User: My target is a helix-turn-helix transcriptional regulator from Veillonella, possibly just one domain of it.

Target: MEKYNILKSYIVRAGYTQSSLASQVDMSRSSMTLKLNNKSPFTADDMAKIRDVLSDKLGYTLTIDELFF

Starting design, a 92-residue minibinder: SRRERKREEVERLIDEFARKFKELGKIIDARELKKFFKELLEEEDEAIVKAKFSELAKSFRSSLEKAGYSERKIDEVISFLIRVANILLSED

Predicted starting complex, target first:
Amino acid sequence: MEKYNILKSYIVRAGYTQSSLASQVDMSRSSMTLKLNNKSPFTADDMAKIRDVLSDKLGYTLTIDELFF
Amino acid sequence: SRRERKREEVERLIDEFARKFKELGKIIDARELKKFFKELLEEEDEAIVKAKFSELAKSFRSSLEKAGYSERKIDEVISFLIRVANILLSED
Repeated sequence: MEKYNILKSYIVRAGYTQSSLASQVDMSRSSMTLKLNNKSPFTADDMAKIRDVLSDKLGYTLTIDELFF
Repeated sequence: SRRERKREEVERLIDEFARKFKELGKIIDARELKKFFKELLEEEDEAIVKAKFSELAKSFRSSLEKAGYSERKIDEVISFLIRVANILLSED
């Protein structure tokens, strides 16, 4: 699975698992898994929350463009 | 056909975009966007499709930032492009 490789790399770099990231953005573990496996779409709100959580943890600004394409 | 279903879904999404983001019509031309996506439907190389969407997203972001739009508005526009890209690249 090559979808979201950049996003997944940032999740690991920030020190999260998919499960702990889901908790940080008020998303269920199963919903996050479906979305990361391209079985359900991320909403605009999902993308913004994930971007903000990762940016805050890493200490620099990310865009949804670079995370979700 | 599968390609025709994707085309119809993309056209519906662009019509939705035109309604939802009517104020952006001077910056983003829905007819040119439909033409762009129609051309990408014929592209078989997924890496080229992804690259062209990334380019488009950067261009839209730049134009919207220059026009003074908030990051929230930009996120709404970019997430729409991501939805269309997902349809074009879907296997099912």

What is the site like?

Expert: The target offers hydrophobic M47, I64, F68 and F69, bordered by charged K3, R51 and D65. The binder covers them with helices 4 and 5. All structures and changes in binding here are computed, not measured.

User: What does the binder mutation pair F53K+D75A do?

Expert: It ranks far worse, and no reliable complex is predicted. Binder F53 in helix 4 rests on target F69, while D75 in helix 5 forms a salt bridge with target R51 and touches I64. Losing either the aromatic contact or the charge pair could be responsible.

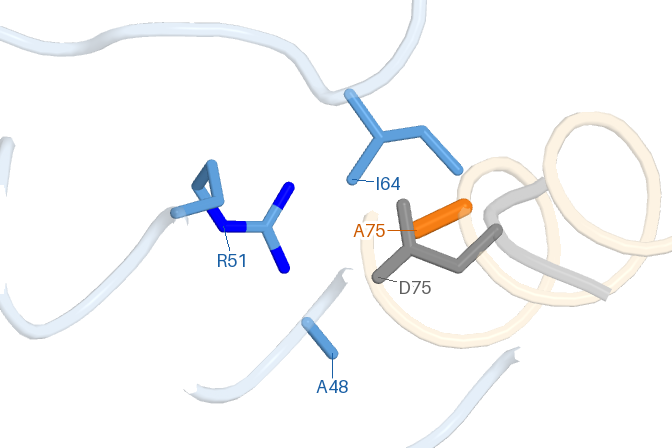
D75A near target A48, R51 and I64, with the variant laid onto the earlier pose, the old side chain gray, the new one orange and target residues blue. Dashes in these pictures mark polar contacts in a single prediction; a bond that most other predictions lack is treated as absent in the text.

User: And I78L, in helix 5?

Expert: Binding is predicted to be weaker. Leucine meets target I64 and D65 just as isoleucine does, and binder K50 gains contact with target F69. These contacts don't explain the drop.

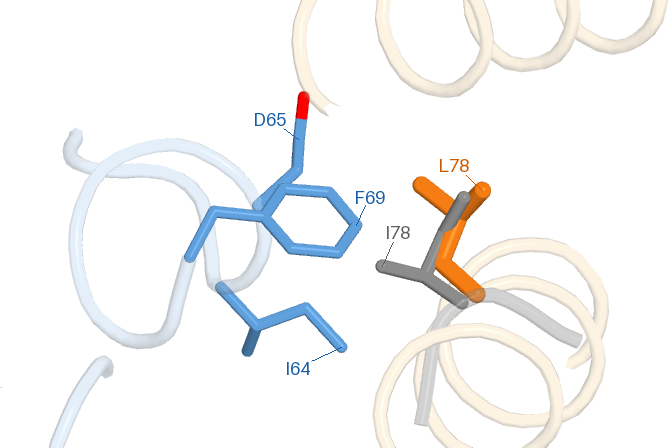
I78L with target I64, D65 and F69.

User: How about E71Y+S79G, on the same helix?

Expert: This step ranks far worse, leaving the binder's placement uncertain. Tyrosine cannot keep the salt bridge from binder E71 to target R51. Glycine removes the side chain lying against target A44 and may loosen the helix. Their effects can't be separated.

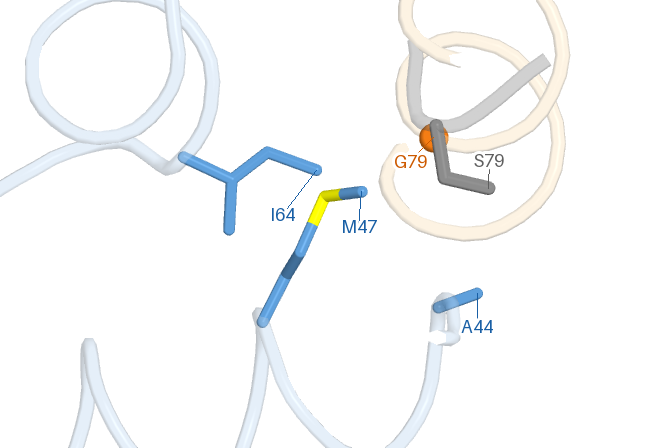
S79G with target A44, M47 and I64.

User: What about I78M?

Expert: The ranking is essentially unchanged. Flexible methionine keeps the contacts with target I64 and D65 without evident benefit, so the starting sequence remains the working design.

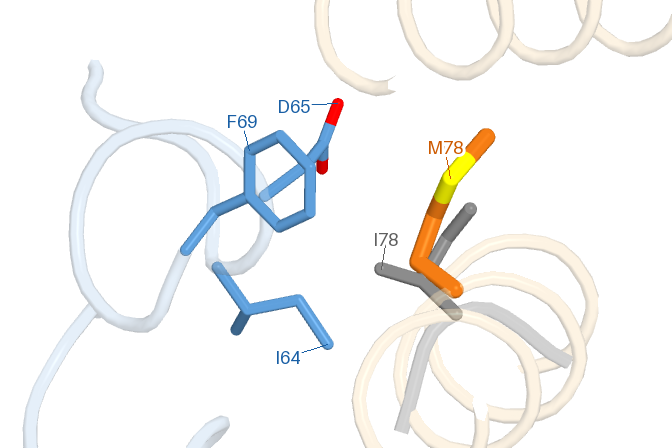
I78M with target I64, D65 and F69.

User: What happens with S79A+I82F, both in helix 5?

Expert: The pair is predicted to bind worse. Alanine still touches target A44. Phenylalanine keeps isoleucine's contacts with target M47, F68 and F69 and adds Y4, while binder I78 reaches target F69. The contacts show no cause for the decline, and more of them need not mean a better fit.

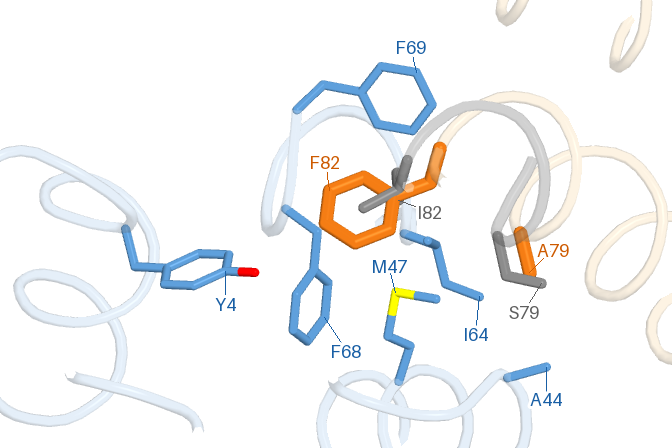
S79A+I82F with target Y4, A44, M47, I64, F68 and F69.

User: And S54K, in helix 4?

Expert: It ranks better and becomes the working design. Serine makes no lasting contact with the target, whereas lysine reaches target F69. Its long hydrocarbon stem probably helps cover that residue.

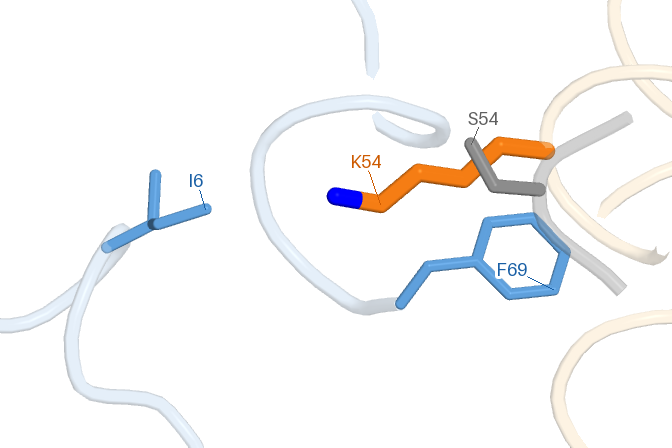
S54K with target I6 and F69.

User: What does E71R+I82Y do?

Expert: Tighter binding is predicted, and both mutations are kept. Binder position 71 trades its salt bridge with target R51 for one with D52, though it now sits near R51's like charge. Tyrosine retains contact with target M47, F68 and F69, adds F42, and hydrogen-bonds to Y4 and the F42 backbone. Binder I78 and L81 gain contact with target F69 as binder A85 loses it. Tyrosine seems suited to a hydrophobic patch with a polar rim, but neither mutation is isolated.

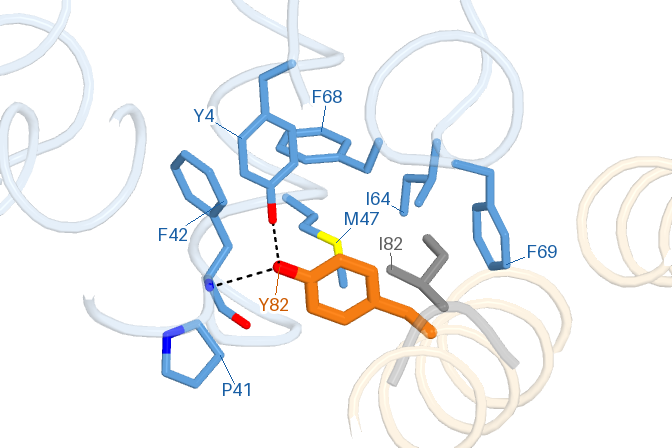
I82Y with target Y4, P41, F42, M47, I64, F68 and F69.

User: How does K52G fare, in helix 4?

Expert: It ranks far worse. Neither side chain engages the target, so contacts offer no explanation. Glycine may destabilize the helix that carries binder F53, K54 and R61.

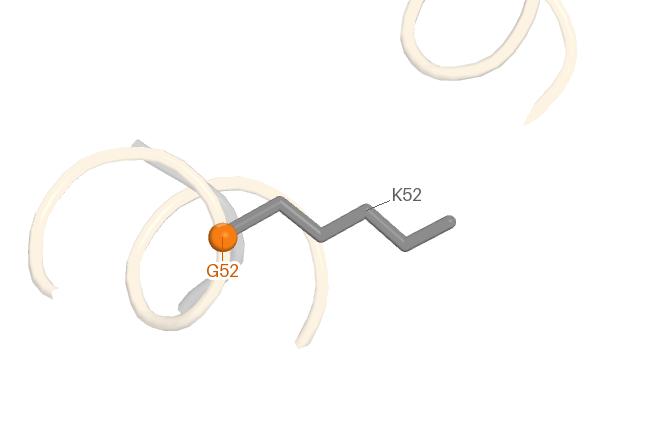
K52G, with no target residue close enough to draw.

User: What about V49I+I78L?

Expert: This combination is predicted to bind better and becomes the working design. Binder position 49, in helix 4, stays off the target. At 78, leucine keeps target I64 but loses F69. Since I78L alone ranks worse in the starting design, V49I or the mutations kept since may matter, but the contacts don't account for the gain.

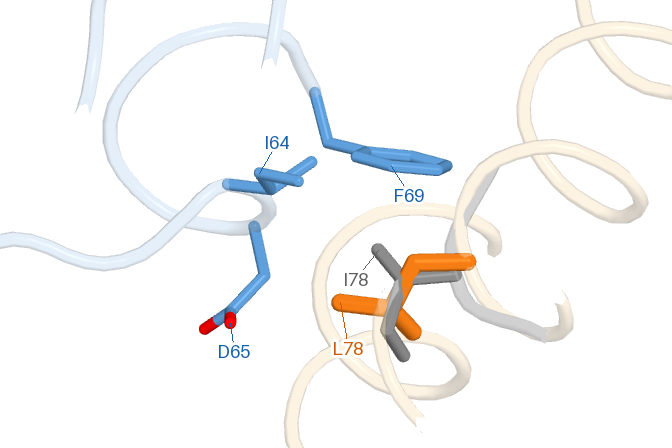
I78L with target I64, D65 and F69.

User: And K38E+S79E?

Expert: The design ranks better, so both carry forward. Binder position 38, in helix 3, touches the target neither before nor after. Where serine meets only target A44, glutamate also reaches T43 and M47 and hydrogen-bonds to the A44 backbone. An acid plausibly suits the exposed backbone at the start of that target helix. Binder Y82 also settles against target Y4. Still, K38E may share the credit.

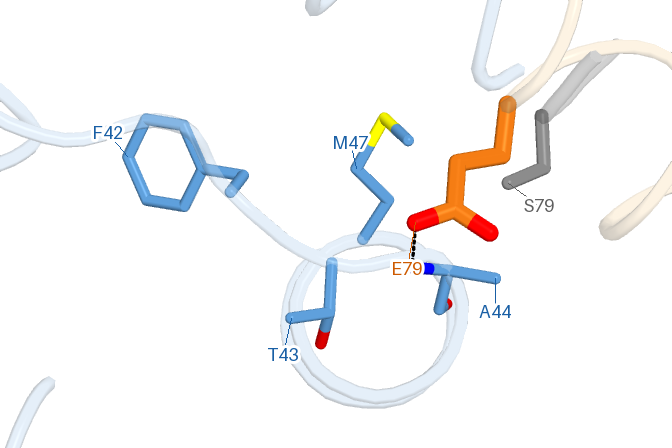
S79E with target F42, T43, A44 and M47.

User: What comes of K54R+K58E, in helix 4?

Expert: Predicted binding is much weaker. By now binder K54 touches target E66 and F69 and hydrogen-bonds to the F69 backbone; arginine keeps the F69 interactions but loses E66. Binder K58 lies against target D65, so glutamate puts two negative charges together. That repulsion is a plausible cause, though not isolated, and a new contact between binder R71 and target R51 doesn't make up the loss.

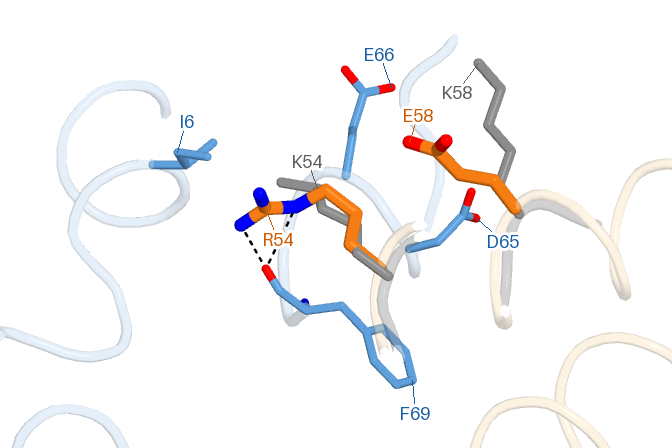
K54R+K58E with target I6, D65, E66 and F69.

User: What about F17A, in helix 1?

Expert: It ranks about the same and is not kept. Neither residue contacts the target. That says little about whether the binder's own fold would miss the large ring.

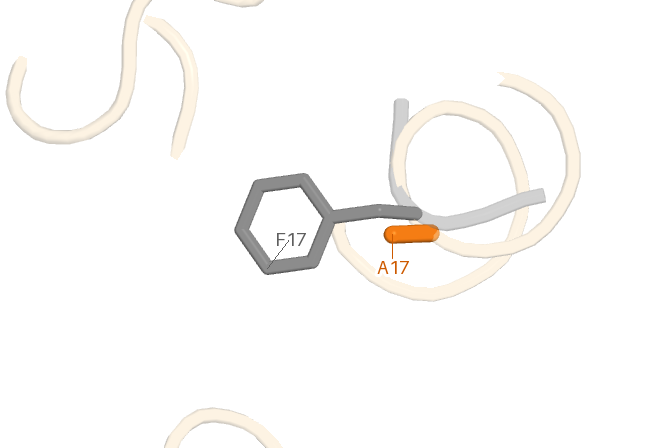
F17A, with no target residue near enough to show.

User: And E39R, in helix 3?

Expert: Predicted binding holds level. The charge reverses at a position that makes no regular contact with the target, and the working design stays as it is.

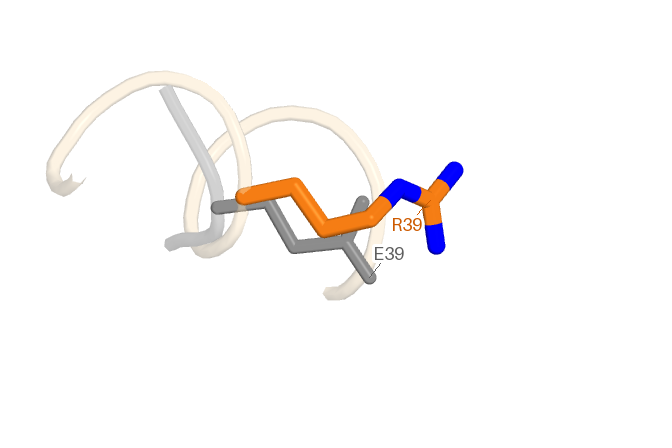
E39R, with no target residue within drawing range.

User: How does E46L+Y82M do?

Expert: There is no real change in rank, and the pair is set aside. Binder position 46, in helix 4, remains off the interface. Methionine keeps target F68 and F69 but gives up Y4, F42, M47 and tyrosine's hydrogen bonds, and binder F53 loses target F69. The contacts don't explain the tie. Either E46L compensates or tyrosine matters less than it appears to.

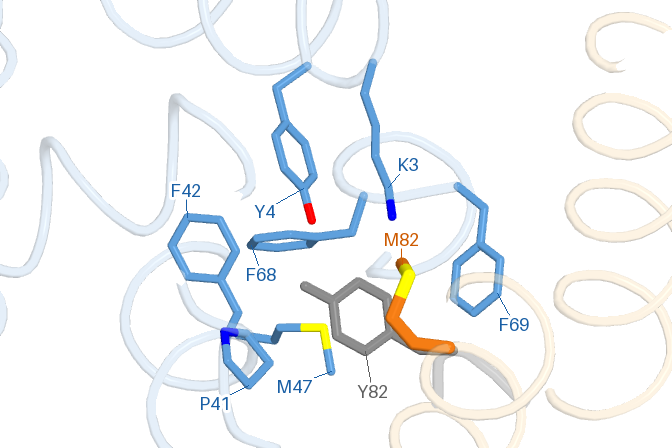
Y82M with target K3, Y4, P41, F42, M47, F68 and F69.

User: What about R61Y+E79F?

Expert: They rank far worse, with no dependable binding arrangement predicted. Binder R61, in helix 4, touches target T63 and forms a salt bridge with D65, while binder E79 hydrogen-bonds to the backbone of target A44. The rings cannot reproduce that charge pair or E79's bond, and they may crowd the interface.

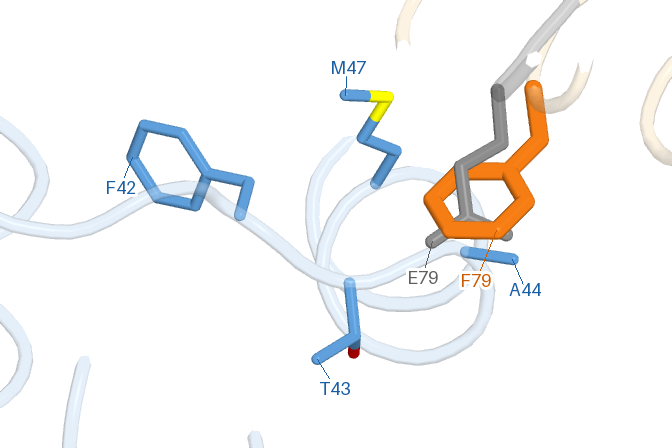
E79F with target F42, T43, A44 and M47.

User: And S62E+A85Q?

Expert: Predicted binding is about the same, so neither is kept. Binder position 62, in helix 4, stays clear of the target. In helix 5, glutamine only grazes target K3 and F69, where alanine has no lasting contact, and binder Y82 loses target F68.

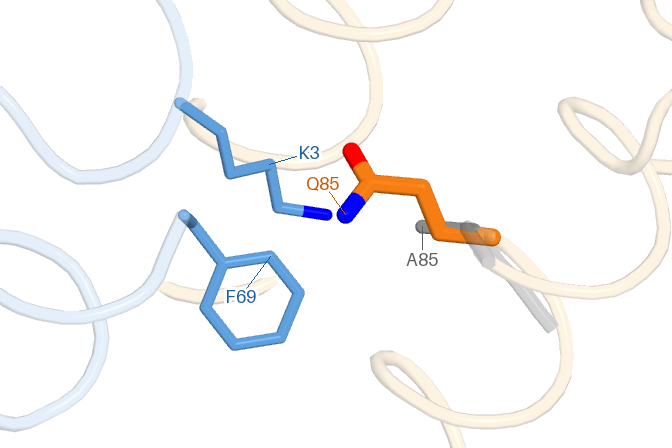
A85Q with target K3 and F69.

User: What does R61H+N86M do?

Expert: This step ranks far worse, and the modelled complex is unreliable. Histidine is shorter than arginine and mostly neutral, a poor partner for target D65. Methionine in helix 5 cannot replace the hydrogen bond from binder N86 to target K3. Both pairs that remove R61 fare badly, which suggests it matters without proving it.

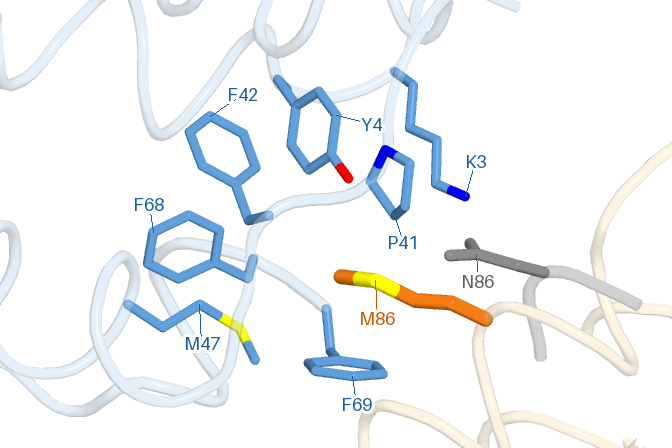
N86M with target K3, Y4, P41, F42, M47, F68 and F69.

User: Which design is best overall?

Expert: The one carrying K38E+V49I+S54K+E71R+I78L+S79E+I82Y. It ranks far better than the start, and its interface is predicted with confidence.

Final design: SRRERKREEVERLIDEFARKFKELGKIIDARELKKFFEELLEEEDEAIIKAKFKELAKSFRSSLEKAGYSRRKIDEVLEFLYRVANILLSED

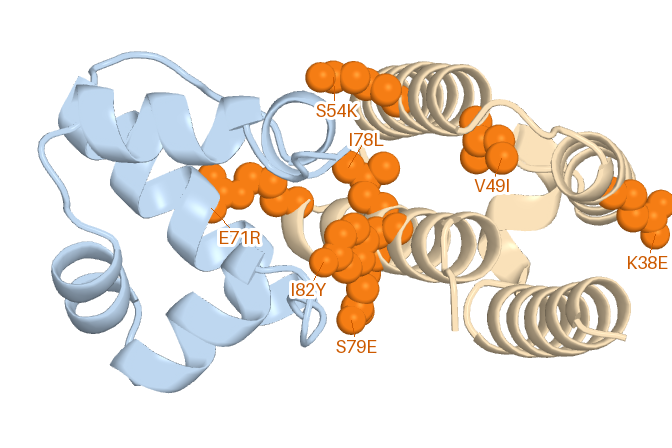
The final complex, with the target pale blue, the binder pale orange and side chains that differ from the start as orange spheres.

User: So what does this target want from a binder?

Expert: The predictions favor hydrophobic cover for target F69 and its neighbors, supplied by binder F53, A57, L81, Y82 and the stem of K54, the only gain traced to a single mutation. At binder 82, tyrosine adds hydrogen bonds, though methionine ties when paired with E46L. Target I64 takes an aliphatic side chain at binder 78, with the preferred shape apparently depending on the rest of the design.

Around that center, they favor matched polar partners: binder K58 and R61 by target D65, binder D75 at target R51, binder R71 at target D52, binder E79 at the backbone of target A44, and binder N86 at target K3. Most of this evidence comes from paired mutations, so individual roles are inferred.

They disfavor an acid beside target D65, stripping charge from binder 61 or 75, lysine at 53, glycine or a bulky ring at 79, and glycine in helix 4 at position 52, even though it lies off the interface.